# Fitting a minibinder to serine acetyltransferase

The target is a bacterial serine acetyltransferase, an enzyme of cysteine biosynthesis. Its site for our 66-residue minibinder combines a helical stretch near the start of the sequence with the loops that follow. Every structure here is computed, and each change in binding is a prediction rather than a measurement.

Target sequence: MVCTWYLFRIKRMDAFNNASMGTHLGYGAQFAEPPHLPHGIKGIILSHEAVIGKNCTILHQVTIGGGNGGAPVIGDNVEIGAGAMLVGGIHIGNNVRIGANCVVAEDIPDNCTVVMPHPRILSRSQATSD

Starting binder: DELKEIMKMLEDLVKNGDIDPKKIDYVVSRFERYAKYVLEKDPEDDEMHMYRMYFNSKIYNFLKNQ

Each variant is made from the best design so far, called the template, and compared with it. Substitutions are always in the binder, and target residues are labelled as such.

## The binder's third helix and its neighbors

Q: Binder Y51 rests on target P34, and binder N56 lies against target I10 and Y27. What happens with Y51I and N56W together?

A: Predicted binding is greatly reduced, and no reliable bound arrangement emerges. Tryptophan may be too bulky for position 56, but either substitution could be responsible.

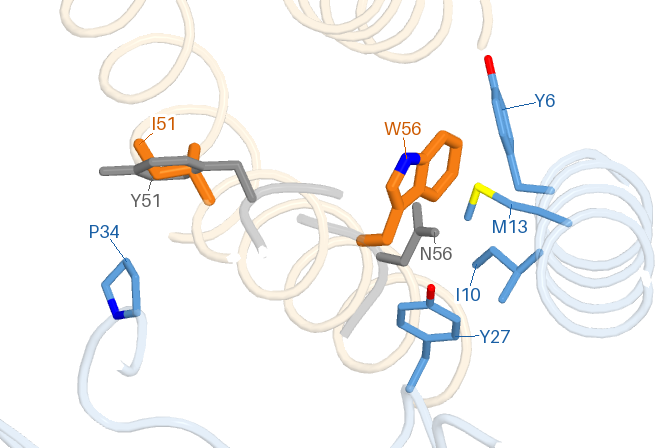
N56W and Y51I near target I10, Y27 and P34, with old side chains gray, new ones orange and target residues blue. Throughout, dashed lines are the polar contacts of just the one model drawn; the discussion ignores those that don't recur across predictions.

Q: Binder H49 touches target M21 and I41, while binder M53 sits among target L25, F31, P35, L37 and I41. How does H49G with M53F fare?

A: It scores far below the template and cannot be placed on the target with confidence. Glycine removes a side chain and tends to loosen helices, while phenylalanine adds rigid bulk, so both are suspects.

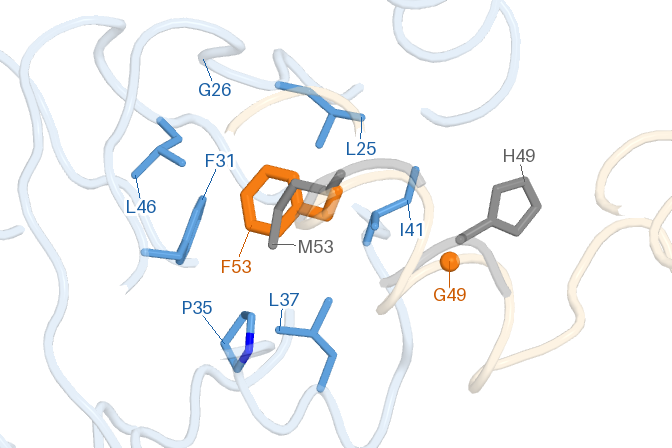
M53F and H49G with target L25, F31, P35, L37 and I41.

Q: Near the binder's end, L63 contacts target C3 and Y6. Does L63H matter?

A: Predicted binding is essentially unchanged. Histidine keeps only the contact with target C3, suggesting that leucine's contact with target Y6 contributes little.

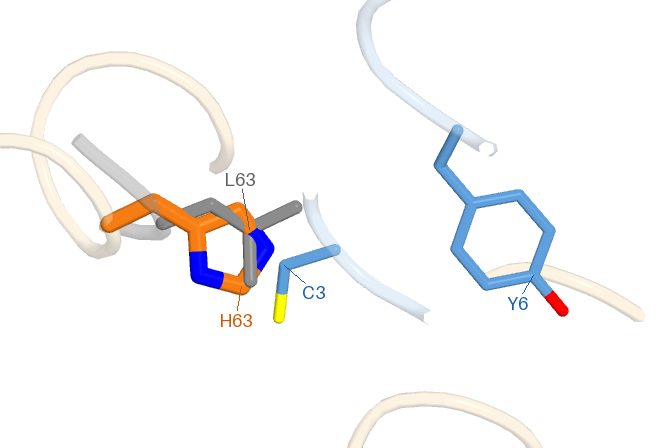
L63H beside target C3 and Y6.

Q: Binder Y54 lies against target F31, E33 and P34. What does removing its hydroxyl through Y54F do?

A: The variant scores about level with the template and is not kept. Phenylalanine touches the same residues, so the ring probably does the work.

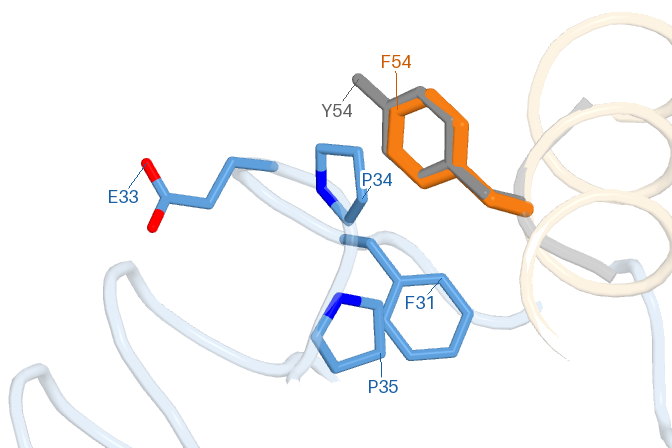
Y54F against target F31, E33 and P34.

Q: Binder I24, in the second helix, touches target Y6, and binder Y60 meets target L7, Y27, G28 and H48. What follows from I24L with Y60T?

A: The pair is expected to hurt. Leucine still touches target Y6, but threonine loses target G28 and H48, and binder K58 loses its hydrogen bond to the backbone of target F31. The missing ring is a plausible cause, though it is not tested alone here.

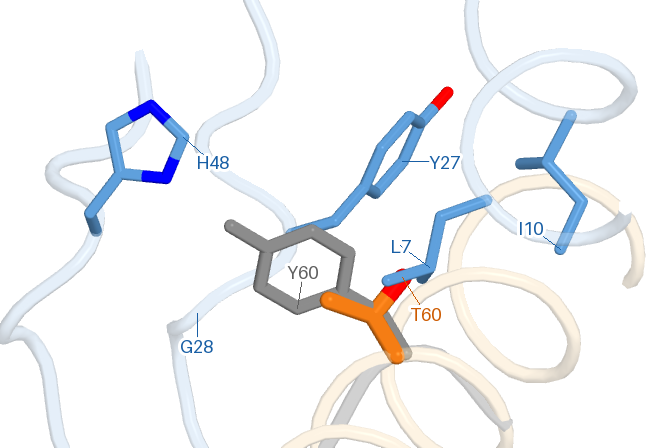
Y60T with target L7, Y27, G28 and H48.

## The target's helical face

Q: The template is still the starting binder, whose V28 touches only target Y6. What is the effect of V28F?

A: This variant is predicted to bind much more tightly and becomes the template. The ring spans target Y6, R9, I10 and M13, apparently covering nonpolar surface beyond valine's reach. Binder F31 also gains contact with target M13, and binder E32 forms a salt bridge with target R12, although some loop contacts are lost.

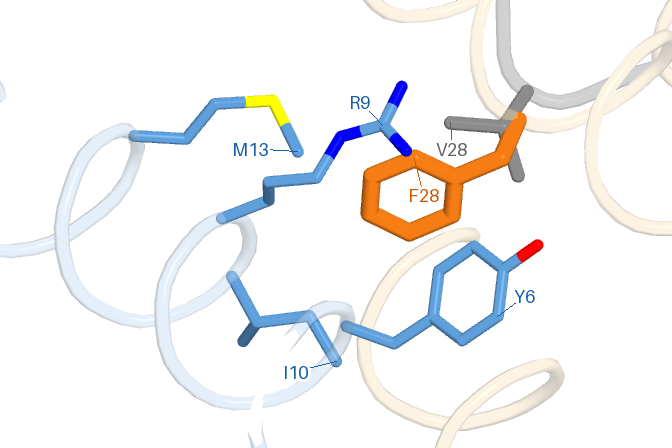
V28F with target Y6, R9, I10 and M13.

Q: Binder D25 forms a salt bridge with target R9, and its backbone hydrogen-bonds to target Y6. What does lengthening it through D25E do?

A: Predicted binding stays about the same, and the template is retained. Glutamate keeps both interactions and adds a hydrogen bond to target Y6, which may do little more than replace one with water.

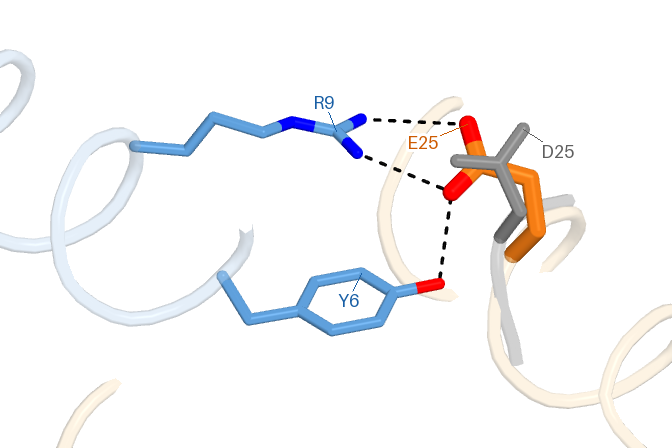
D25E beside target Y6 and R9.

Q: Binder R52 lies on target M13 and N17, with a salt bridge to target D14 and a hydrogen bond to target N18. Binder Y54 still touches target F31, E33 and P34. How does R52M with Y54F compare?

A: Predicted binding is improved, and both substitutions are carried forward. Methionine gives up the polar bonds and settles against target M13, F16 and N17, while binder L39 and H49 also reach target F16. Position 54 keeps its contacts. Since Y54F alone makes little difference on the earlier template, nonpolar packing around position 52 is the likelier explanation.

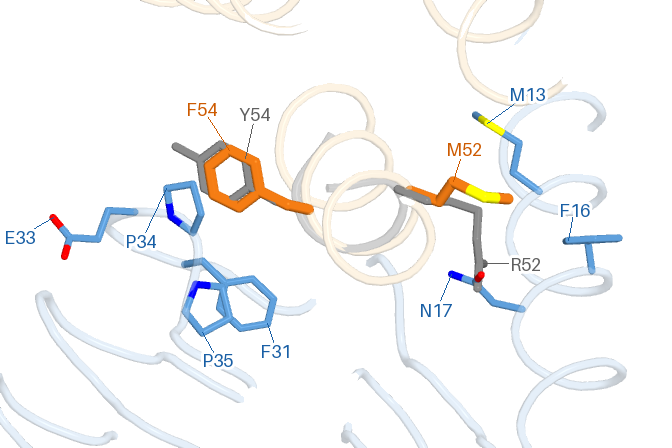
R52M and Y54F with target M13, F16, N17, F31 and P34.

## Between the target's helical face and its loops

Q: Binder E44, in a loop, touches target M21. Binder D46 contacts target G40 and forms a salt bridge with target K42. What comes of E44R with D46L?

A: The pair is computed to be roughly neutral and is set aside. Arginine only grazes target M21, and leucine loses the salt bridge while lying against target H39 and G40. That bridge may be dispensable, or the changes may offset each other.

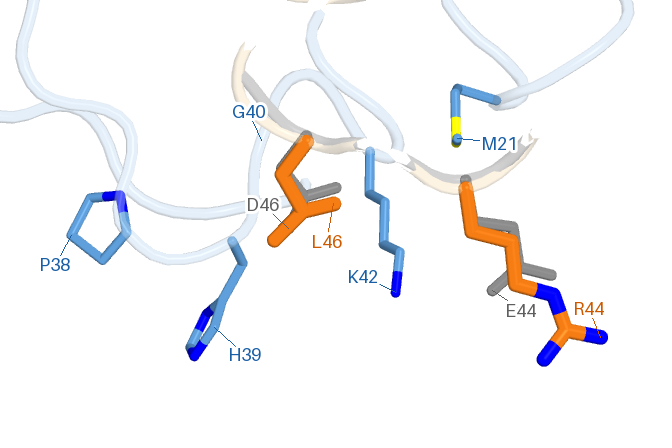
D46L and E44R near target M21, H39, G40 and K42.

Q: Binder M52 contacts target M13, F16 and N17. Binder N56 touches target I10 and M13 and hydrogen-bonds to the backbone of that isoleucine. What about M52R with N56Y?

A: The combination is computed to be strongly unfavorable, with no dependable model of the complex. Restoring arginine probably undoes the packing at 52, but earlier templates tolerate it, so crowding by tyrosine may also contribute.

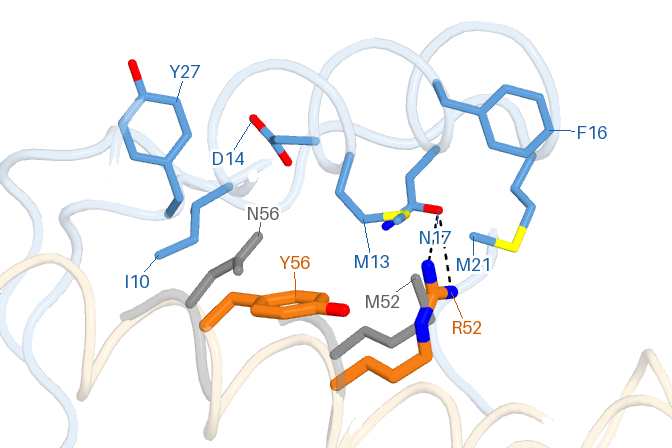
N56Y and M52R with target I10, M13, D14, F16 and N17.

Q: Binder D25 pairs with target R9, and binder M53 now touches target L25, F31 and P35. Where does D25E with M53F land?

A: It scores below the template. Glutamate adds hydrogen bonds to target Y6, phenylalanine trades target P35 for G26, Y27 and L46, and binder E44 and M52 lose target M21 and N17, respectively. Given the earlier neutral result for D25E, the rigid ring probably fits less well than flexible methionine.

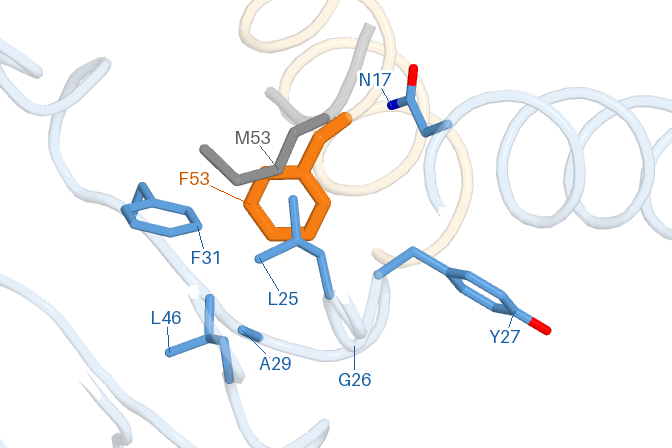
M53F among target L25, G26, Y27, F31 and L46.

Q: Binder Y51 rests on target P34, and binder M52 on target M13, F16 and N17. What do Y51M and M52T do together?

A: The variant is predicted to bind much more weakly. Position 51 keeps its contact, but threonine no longer reaches target F16. That gap and threonine's poor fit in helices may explain the drop, although losing the tyrosine could matter too.

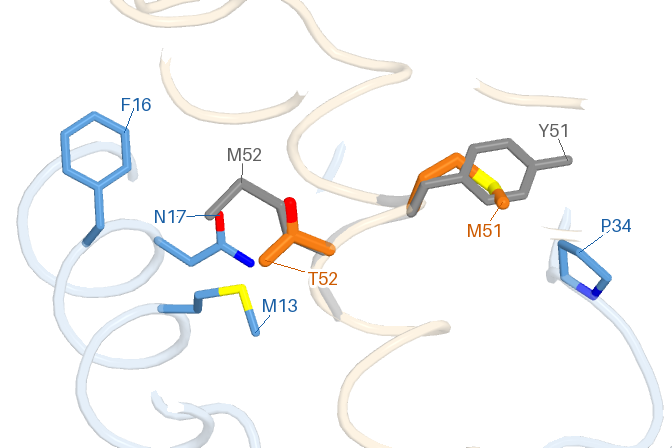
M52T and Y51M with target M13, F16, N17 and P34.

Q: Binder I24 touches target Y6, and binder F55 touches target M13. How does the interface respond to I24Q with F55M?

A: Predicted binding is sharply reduced. Glutamine hardly reaches target Y6, and methionine makes no lasting contact. Despite some gains elsewhere, binder F28 loses target R9, I10 and M13, suggesting that one or both original residues help position its ring.

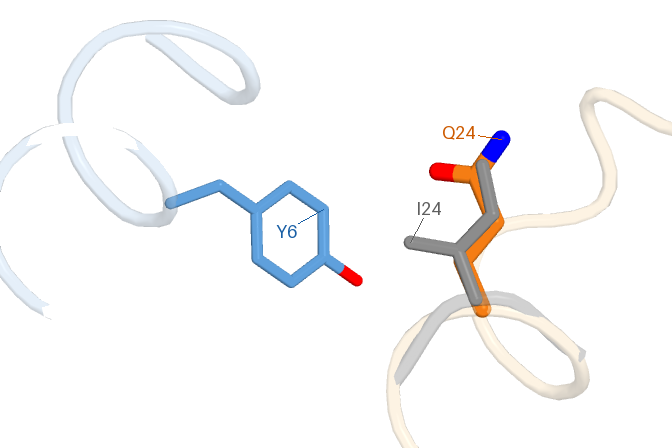
I24Q beside target Y6.

## The ends of the interface

Q: Binder D25 has its salt bridge to target R9, and binder E44 lies against target M21. What results from D25E with E44L?

A: The pair is expected to help, and both substitutions enter the template. Glutamate keeps the bridge and hydrogen-bonds to target Y6, while leucine takes over the contact with target M21. A nonpolar partner plausibly suits that methionine better than a charged one, but E44L is not tested alone.

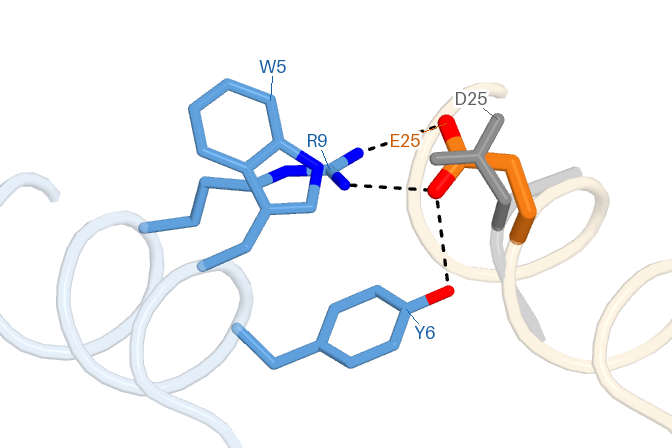
D25E near target W5, Y6 and R9.

Q: Binder Y60 now contacts target V2, L7, I10, Y27 and G28. How does Y60L compare?

A: Predicted binding is reduced. Leucine loses target L7 and G28, suggesting that a nonpolar side chain also needs the ring's reach and breadth here.

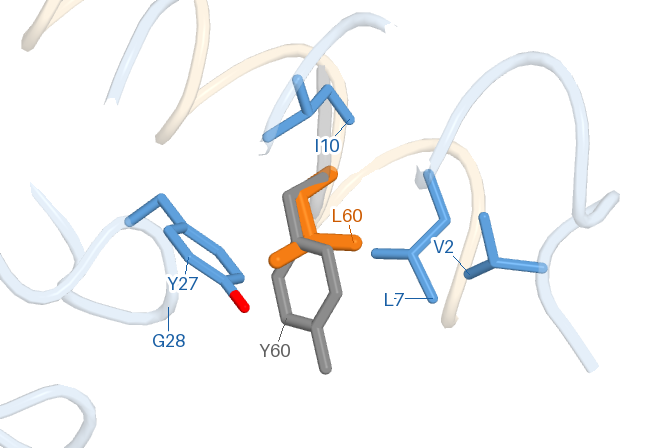
Y60L with target V2, L7, I10, Y27 and G28.

Q: In the binder's loop, P43 only brushes target F16. What does P43L change?

A: It is computed to be unfavorable. Leucine finds no steady partner, binder L44 shifts from target M21 to F16, and binder F28 and H49 lose target M13 and F16, respectively. Direct contact does not explain the result, so proline may serve to shape the loop.

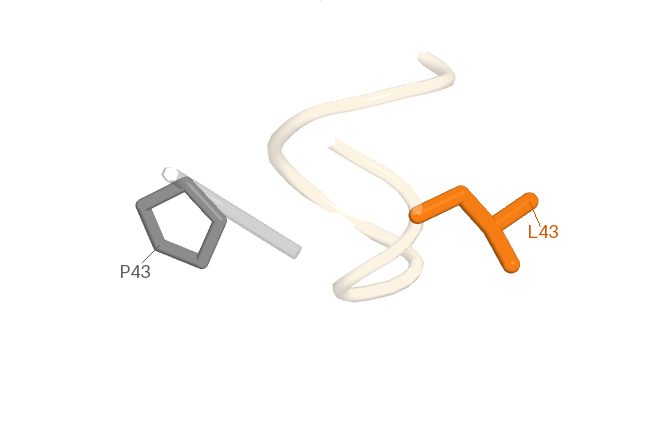
P43L, with the old binder overlaid on the new pose and no target residue close enough to draw.

Q: Binder E25 bonds with target Y6 and R9, while binder Y60 spans target V2, L7, I10, Y27 and G28. What happens with E25S and Y60I?

A: This variant scores far below the template. Serine loses the salt bridge, leaving a hydrogen bond from its backbone to target Y6, and isoleucine touches only target I10 and Y27. Both losses may contribute.

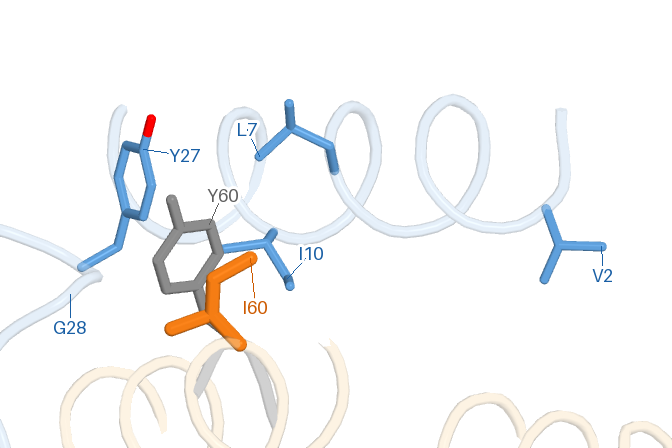
Y60I with target V2, L7, I10, Y27 and G28.

## The early turns of the binder's third helix

Q: Binder M50 touches target P34 and L37. What is the effect of M50V?

A: Predicted binding is about unchanged, so methionine stays. Valine contacts target L37 and G40, and binder M53 picks up target I41. These loops seem to accept more than one packing arrangement.

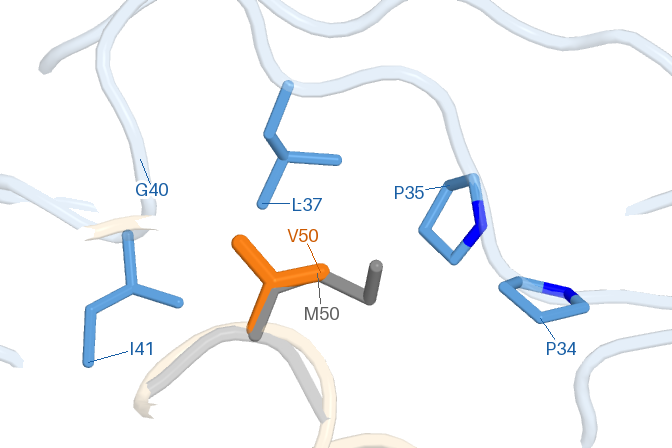
M50V near target P34, L37, G40 and I41.

Q: Binder M52 still lies against target M13, F16 and N17. How does M52E fare?

A: It is expected to hurt considerably. Glutamate touches target M13 and hydrogen-bonds to target N17 but loses target F16. Binder F28, L39 and L44 also lose nonpolar contacts. The likely cost is placing a charge on a largely nonpolar patch, close to the target's acidic D14.

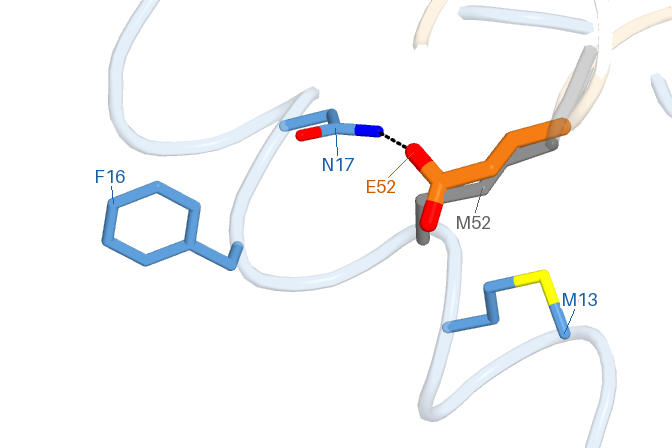
M52E with target M13, F16 and N17.

## The whole interface

The best design carries D25E, V28F, E44L, R52M and Y54F. It is predicted to bind much more tightly than the starting binder, and its interface is modelled with confidence.

Final binder: DELKEIMKMLEDLVKNGDIDPKKIEYVFSRFERYAKYVLEKDPLDDEMHMYMMFFNSKIYNFLKNQ

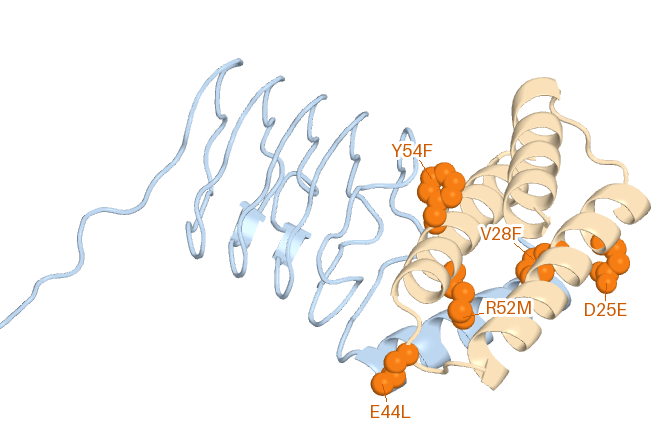
The final complex, with the target pale blue, the binder pale orange and side chains that differ from the start as orange spheres.

The predictions favor nonpolar coverage of the target's helical face. The clearest cases are phenylalanine at binder position 28, across target Y6, R9, I10 and M13, and methionine at 52, reaching target F16. Tyrosine is favored at 60, beside target L7 and Y27, as is proline at 43, probably for loop shape. Paired substitutions give less certain support for leucine at 44, flexible methionine at 53, compact asparagine at 56, an acidic residue at 25 facing target R9, and keeping binder I24, H49, Y51 and F55.

Binder positions 50 and 63 tolerate the substitutions tried, and either tyrosine or phenylalanine serves at 54. The predictions argue against charge at 52 and smaller side chains at 60, and more tentatively against a short residue at 52 or bulky rings at 53 and 56. On this surface, they favor preserving well-fitted nonpolar packing over adding a hydrogen bond.